Researcher: How does a binder cover a broad, greasy surface where aromatic rings lie beside exposed backbone, with charges mostly at the rim? That is the problem posed by this site on an ABC transporter substrate-binding protein from Polaromonas sp.

The target is: MKKRFALKLIAACAITVSASTGFAQDVIKIANIVELSGGGATAGTNFKNGVELAVKEINSAGGILGKKIQTVTTDTQSNPGVAKGLTQKAIDDGVFAIFGPVFSGSIMVSMAESRRAEVPNFTGGE

The starting minibinder, of 73 residues, is: KMLSQEEIFDKAPKDVSLKDAKKFAEKIVKEQFDQPPKSFTDRKKKEYDEIPELFKKAFEIGFEEKKKKKKKK

Predicted structure:
């Protein structure tokens, strides 16, 4: 008749990883709302390319105060009504700022939405 | 001499330089975006200080990429 001896080793590593380690990946969200089709596509695409490269550069240098920039690029189709809707969605998504469209009609409606919501909307159309 | 963003990125006159594009972006930032929203926290206000510089850099890069495309053909 045989007996088994079970020996328990204490591996009590108290893994009290608290939420205070703060490894939530906070980002600075920027909506790039631009003309990628329609009559403004040349101007909007050139601005988008500049935004993408500038964001890549600053993220490579460590971001802003330790936060990376996340861009979300959308196409207004050179249509003010589309631009308005895209701006409202960006506001609802809680973006930090908007790099807005280049066509003056789209700028006017986009800025009206962002101004009402106190979201900075960077555009130089007018 | 008042250029629009559309003119800078689409129809650059032959005497529009990188220096002119920089001045345009600087003017926009100074006139419209010199202050963050009052509702921003102190942290967000500090983060905001970097955003006008990002916009100016994006403007410069977009302008330079446009000029390269024109020279291609």
């Amino acid at each position: 008749m045989k007996k088994r001896f079970a020996l328990k080793l204490i591996a009590a590593c108290a893994i009290t990883v608290s939420a205070s380690t703060g490894f939530a990946q906070d980002v600075i969200k920027i909506a790039n709302i631009v003309e990628l089709s329609g009559g403004g596509a040349t101007a909007g695409t050139n601005f988008k390319n500049g935004v993408e490269l500038a964001v890549k550069e600053i993220n490579s240098a460590g971001g802003i105060l330790g936060k990376k920039i996340q861009t979300v690029t959308t196409d207004t189709q050179s249509n003010p009504g589309v631009a308005k809707g895209l701006t409202q969605k960006a506001i609802d998504d809680g973006v930090f700022a908007i790099f807005g469209p280049v066509f003056s009609g789209s700028i006017m409606v986009s800025m009206a939405e962002s101004r009402r919501a106190e979201v900075p909307n960077f555009t130089g159309g007018e | 001499k008042m250029l629009s963003q559309e003119e800078i990125f689409d129809k650059a006159p032959k005497d529009v330089s990188l220096k002119d594009a920089k001045k345009f972006a600087e003017k926009i930032v100074k006139e419209q975006f010199d202050q963050p929203p009052k509702s921003f926290t102190d942290r967000k206000k500090k983060e905001y200080d970097e955003i006008p510089e990002l916009f100016k850099k994006a403007f410069e890069i977009g302008f330079e990429e446009k000029k390269k495309k024109k020279k291609k053909k």

Modeller: Its third helix does most of the covering, helped by the first helix and a loop. Every structure and effect here is computed, and none is measured. Each step is compared with the baseline, the best design so far.

Researcher: Binder Gln5 touches target Val102 and hydrogen-bonds to the Gly124 backbone, while binder Phe33 rests on target Asn121 and Phe122. Which direction does binding move with Q5N+F33V?

Modeller: Nowhere; it is predicted to stay flat, so the baseline stands. Asn5 meets target Ser104 and Gly124 without the hydrogen bond, and Val33 loses steady contact. New contacts elsewhere may compensate.

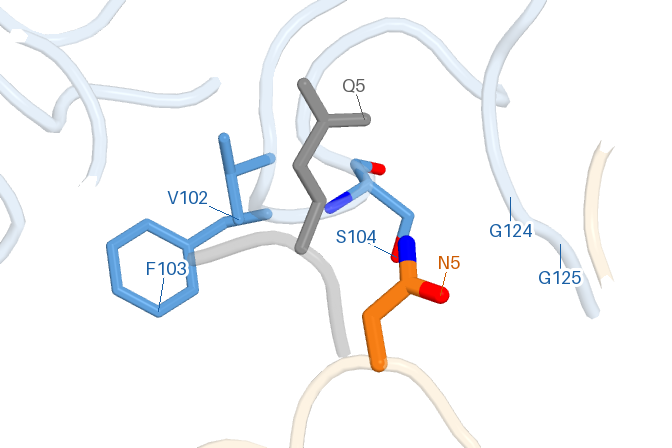
Q5N near target Val102, Ser104 and Gly124, with the old side chain gray, the new one orange and target residues blue. Each close-up shows one of several predicted models, with close polar atoms joined by dashes; the description keeps to bonds found in a majority of the models.

Researcher: Binder Ile28 lies against target Gly124, and binder Tyr48 against target Phe96, Pro120 and Phe122. Is binding preserved with I28Y+Y48H?

Modeller: No, predicted binding falls sharply, and no reliable pose emerges. Tyrosine might crowd position 28, or the smaller, more polar histidine might suit the aromatic patch poorly.

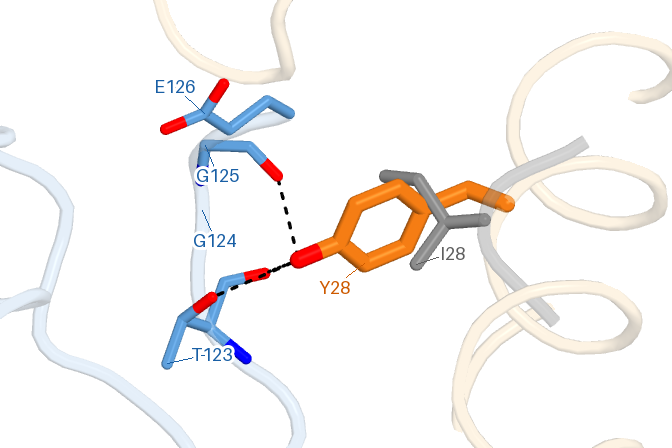
I28Y beside target Thr123 and Gly124.

Researcher: Binder Asp10 touches target Thr42 and Ala43, binder Lys44 meets target Phe96, and binder Glu65 grazes target Leu53. Would D10N+K44P+E65D be a gain or a loss?

Modeller: A large predicted loss, with the binder's placement uncertain. Proline could disrupt the third helix, though its effect isn't isolated.

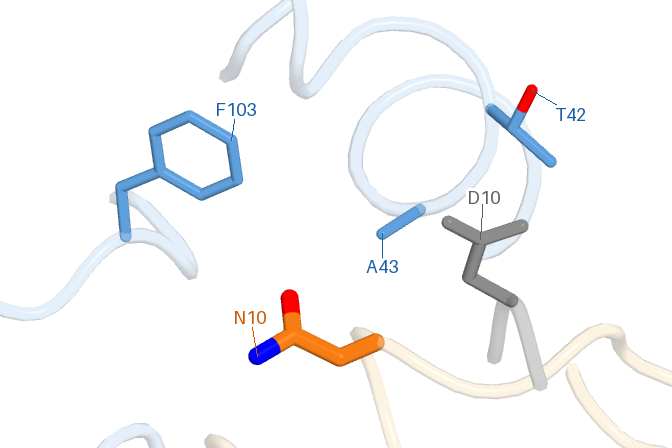
D10N overlaid on the earlier pose, near target Thr42 and Ala43.

Researcher: What's the verdict on Q5F+A58S? Binder Gln5 has that hydrogen bond to target Gly124, and binder Ala58 sits on target Val51.

Modeller: Favorable: stronger predicted binding, and this becomes the baseline. Phe5 spreads across target Phe47, Val102, Thr123 and Gly124, while Ser58 keeps the Val51 contact. Burying the ring probably outweighs the lost hydrogen bond, although serine may contribute.

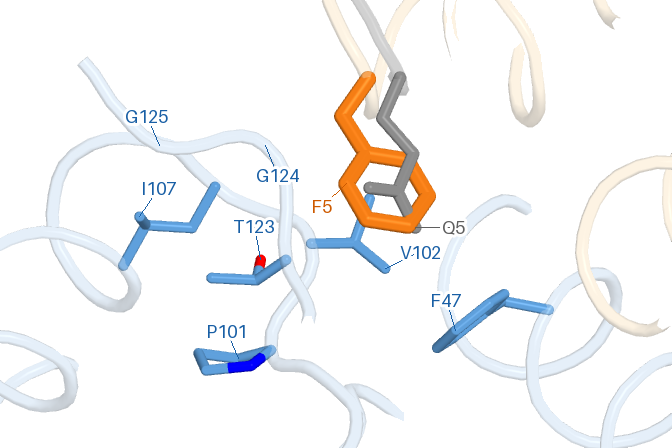
Q5F among target Phe47, Val102, Thr123 and Gly124.

Researcher: Binder Ile51 contacts target Phe96, Phe99 and Phe122; binder Ile61 contacts target Gly50, Leu53 and Ala54. Which way does I51V+I61A move binding?

Modeller: The prediction stays level, and neither is kept. Val51 still reaches the same rings, while Ala61 gives up target Ala54. Enough nonpolar packing apparently survives.

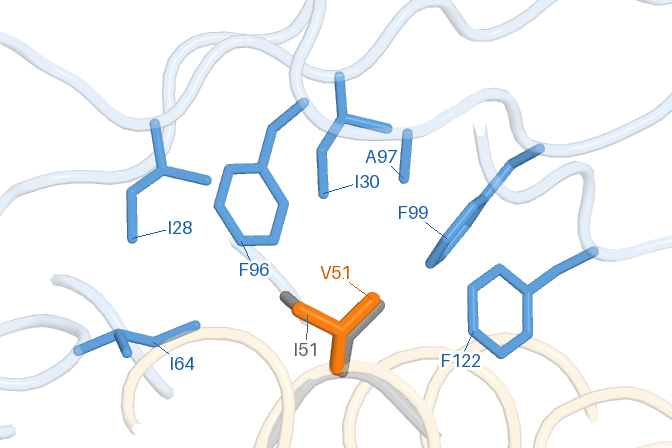
I51V facing target Phe96, Phe99 and Phe122.

Researcher: Binder Lys45 has no steady target contact, and binder Glu65 now rests on target Leu53. Does binding survive K45E+E65G?

Modeller: It is predicted to be greatly reduced, with no dependable pose. Glycine may loosen the helix, or the charge reversal may upset its electrostatics.

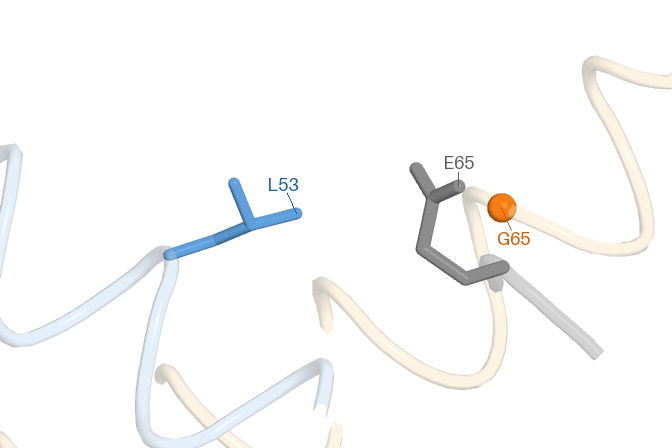
E65G opposite target Leu53.

Researcher: Would I28V+I61A be a gain or a loss? It trims binder Ile28, on target Gly124, and binder Ile61, on target Gly50, Leu53 and Ala54.

Modeller: Neither, as modelled, so the baseline holds. Val28 only brushes target Thr123 and Gly124, and Ala61 again loses Ala54. Neither isoleucine's full bulk seems necessary here.

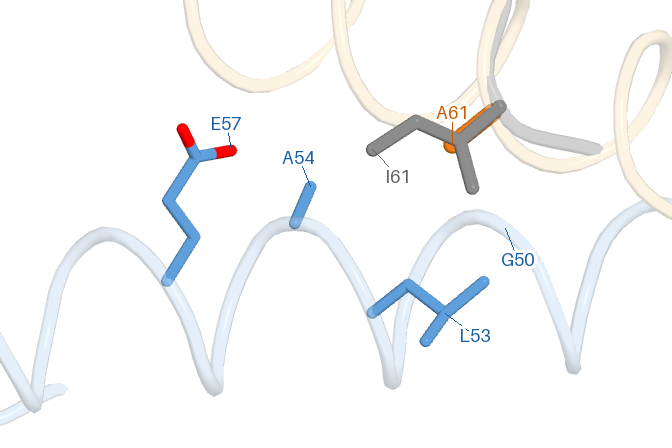
I61A beside target Gly50, Leu53 and Ala54.

Researcher: In the binder, Gln35 makes no lasting contact, while Lys44 and Tyr48 share target Phe96. What's the verdict on Q35L+K44Q+Y48H?

Modeller: Unfavorable: much weaker predicted binding, and the complex can't be placed with confidence. Y48H is a recurring suspect, but again it has company.

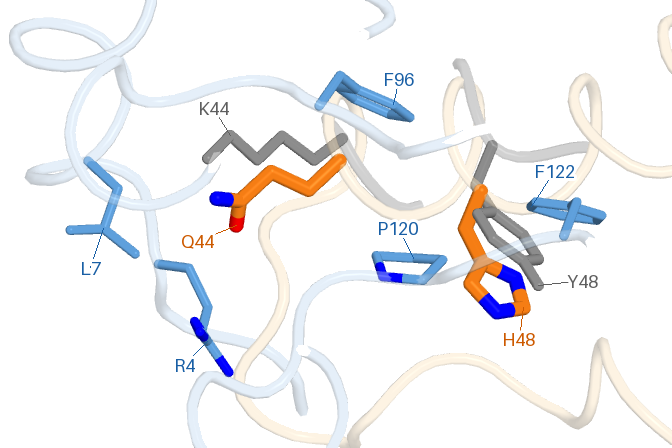
Y48H and K44Q overlaid on the earlier pose, near target Phe96, Pro120 and Phe122.

Researcher: Binder Glu47 forms a salt bridge with target Lys67 and touches Ile28, Ile64 and Phe96 there. Binder Lys57 and Glu65 meet target Ala54 and Leu53, respectively. Where does binding go with E47Q+K57T+E65Q?

Modeller: Nowhere much in the prediction, and the baseline stays. Gln47 retains target Ile28 and Phe96, Thr57 retains Ala54, and Gln65 skims Asn49 and Leu53. The salt bridge seems dispensable, perhaps because water competes for charges at the rim.

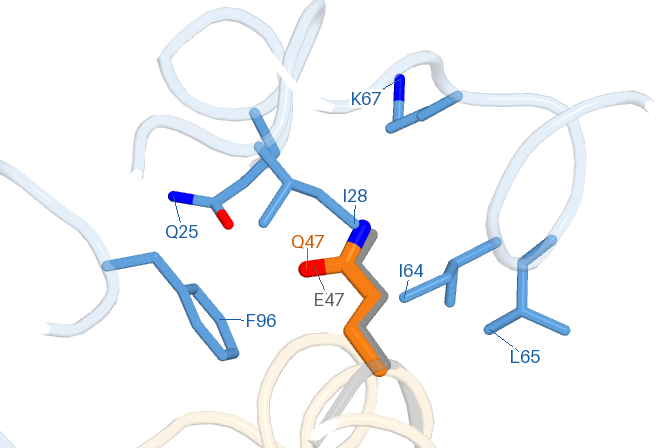
E47Q near target Ile28, Lys67 and Phe96.

Researcher: Binder Phe9 lies on target Ala43, Asn46 and Phe47, and binder Ile61 still covers target Gly50, Leu53 and Ala54. Is binding preserved with F9M+I61A?

Modeller: Yes, predicted binding is essentially preserved, though the pair isn't adopted. Met9 keeps those contacts and the backbone hydrogen bond to target Asn46; Ala61 drops Ala54. Flexible, nonpolar methionine can apparently stand in for the ring.

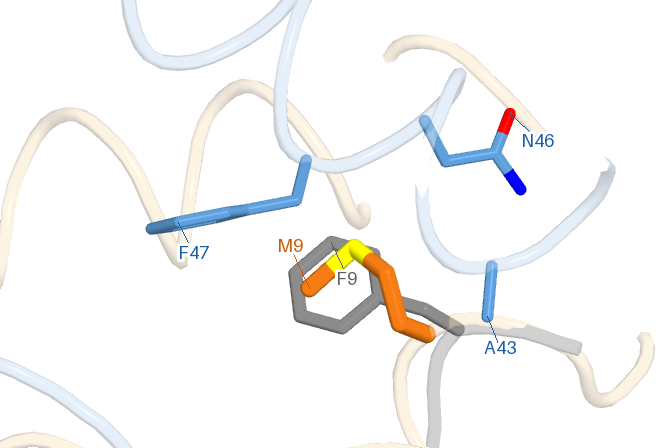
F9M against target Ala43, Asn46 and Phe47.

Researcher: Binder Phe59 just reaches target Phe47, and binder Lys66 leans on target Asn46. Is F59V+K66A a gain or a loss?

Modeller: A predicted gain, and both carry forward. Val59 and Ala66 touch those partners only lightly. Binder Phe55 gains target Thr123, while binder Glu65 eases off target Leu53. These contacts don't clearly explain the improvement.

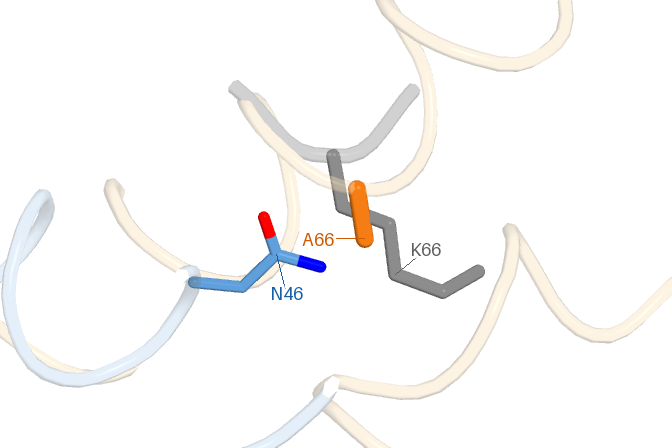
K66A next to target Asn46.

Researcher: What's the verdict on F33Y+I51L? Binder Phe33 rests on target Asn121 and Phe122, and binder Ile51 on target Phe96, Phe99 and Phe122.

Modeller: Indifferent: no real predicted change, so neither is retained. Tyr33 adds hydrogen bonds to the backbone of target Asn121 and Thr123, while Leu51 loses Phe99. The effects might cancel, or both be small.

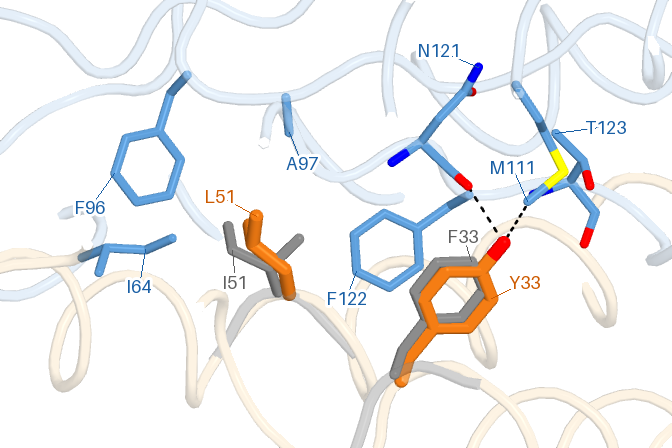
I51L and F33Y with target Phe96, Asn121, Phe122 and Thr123.

Researcher: Binder Glu47 pairs with target Lys67, binder Tyr48 covers target Phe96, Pro120 and Phe122, and binder Ser58 meets target Val51. Which direction does binding take with E47W+Y48F+S58N?

Modeller: Steeply downward in the prediction, leaving no trustworthy pose. Added bulk at 47 or 58, or the missing tyrosine hydroxyl, could be responsible.

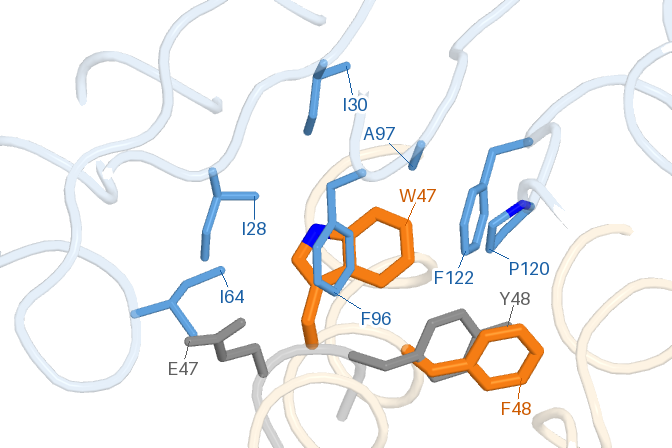
E47W and Y48F overlaid on the earlier pose, near target Ile64, Phe96 and Phe122.

Researcher: Binder Ser4 has no steady partner, binder Phe9 lies on target Ala43, Asn46 and Phe47, and binder Glu65 grazes target Asn46, Asn49 and Leu53. Is binding preserved with S4T+F9M+E65I?

Modeller: Preserved and improved, as predicted, making this the baseline. Ile65 settles against target Asn46 and Asn49, Met9 reaches target Val102, and Thr4 stays unengaged. Binder Asp10 also gains packing against target Thr42 and Ala43. F9M was in a neutral pair earlier, so Ile65 is a plausible, unproven contributor.

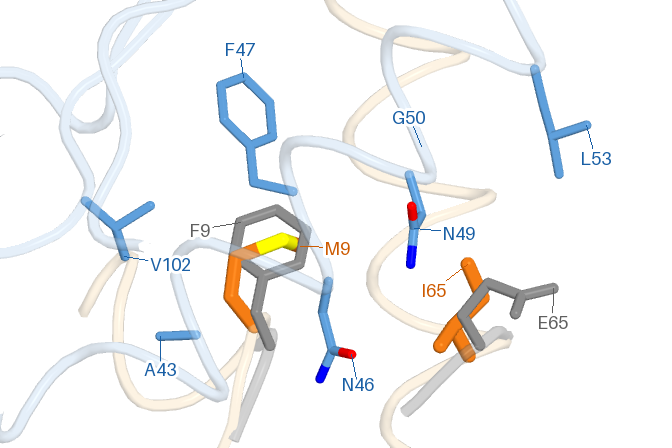
F9M and E65I with target Asn46, Phe47, Asn49 and Val102.

Researcher: Binder Phe5 covers target Phe47, Val102, Thr123 and Gly124; binder Phe55 covers target Phe47, Phe99, Phe122 and Thr123. Would F5I+F55V be a gain or a loss?

Modeller: A predicted loss, so both rings stay. Ile5 loses target Thr123, and Val55 loses Phe47 and Thr123. The smaller, branched side chains probably can't span this surface as well.

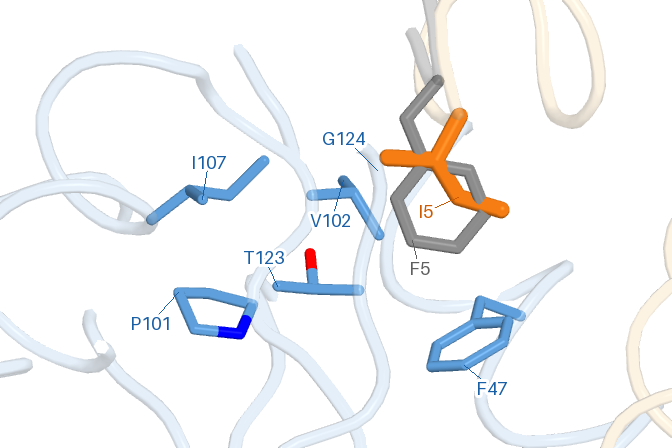
F5I among target Phe47, Val102, Thr123 and Gly124.

Researcher: Binder Tyr48 and Ile51 share target Phe96 and Phe122. What's the verdict on Y48H+I51V?

Modeller: Strongly unfavorable: far weaker predicted binding, with no convincing pose. I51V was tolerated in an earlier pair, which points toward histidine, probably too polar or small for this patch.

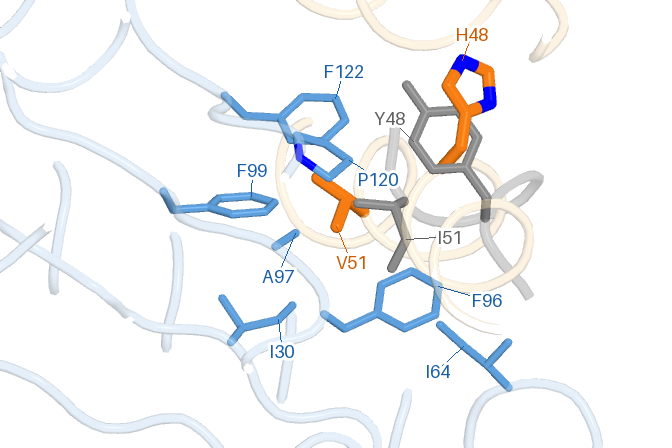
I51V and Y48H overlaid on the earlier pose, near target Phe96, Phe99, Pro120 and Phe122.

Researcher: Binder Pro13 sits in a loop without steady target contact, and binder Ile61 touches target Gly50, Leu53 and Ala54. Which way does binding move with P13S+I61A?

Modeller: Downward, by prediction, so neither is kept. Ala61 loses target Ala54, and target Asn46 loses its packing with binder Ile65 and its hydrogen bond with binder Lys69. Since I61A was tolerated before, a loosened loop may be responsible, or Ile61 may matter more beside Ile65.

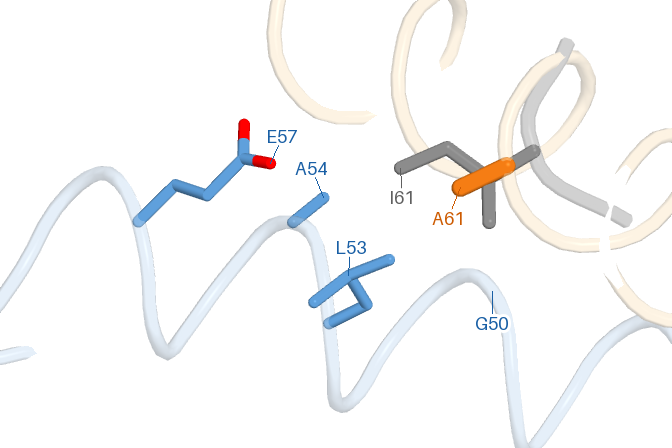
I61A opposite target Gly50, Leu53 and Ala54.

Researcher: Which design comes out best overall?

Modeller: The one combining Q5F+A58S, F59V+K66A and S4T+F9M+E65I. It is predicted to bind far better than the start, with a confidently modelled interface.

Its sequence is: KMLTFEEIMDKAPKDVSLKDAKKFAEKIVKEQFDQPPKSFTDRKKKEYDEIPELFKKSVEIGFEIAKKKKKKK

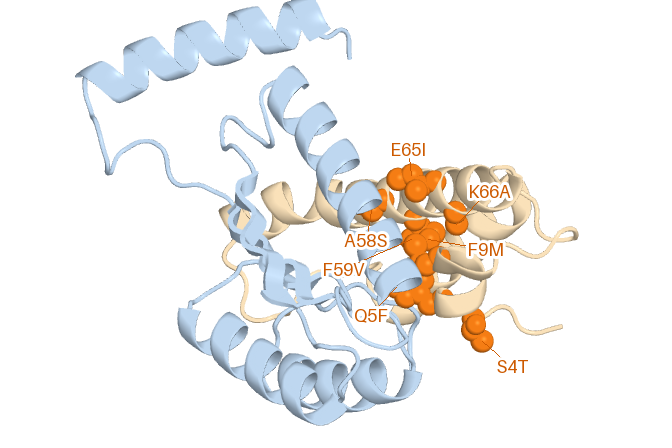
The final complex, with the target pale blue, the binder pale orange and side chains that differ from the start as orange spheres.

Researcher: What does this target want from a binder?

Modeller: The predictions favor broad nonpolar coverage. Binder Tyr48, Ile51 and Phe55 cover the target's Phe96, Phe99 and Phe122 cluster, while binder Phe5 and Met9 cover target Phe47 and Val102. That suggests tyrosine at binder position 48, aromatic rings at 5 and 55, an aliphatic side chain at 51, and methionine or phenylalanine at 9. Isoleucine at 65 and smaller residues at 59 and 66 are favored too, though only as parts of combinations. The rim salt bridge appears optional, and extra hydrogen bonds from position 33 bring no evident gain.

The predictions argue most consistently against histidine at 48, and also against shrinking 5 and 55 together. More tentatively, they favor keeping binder Pro13 and avoiding new proline or glycine in the third helix.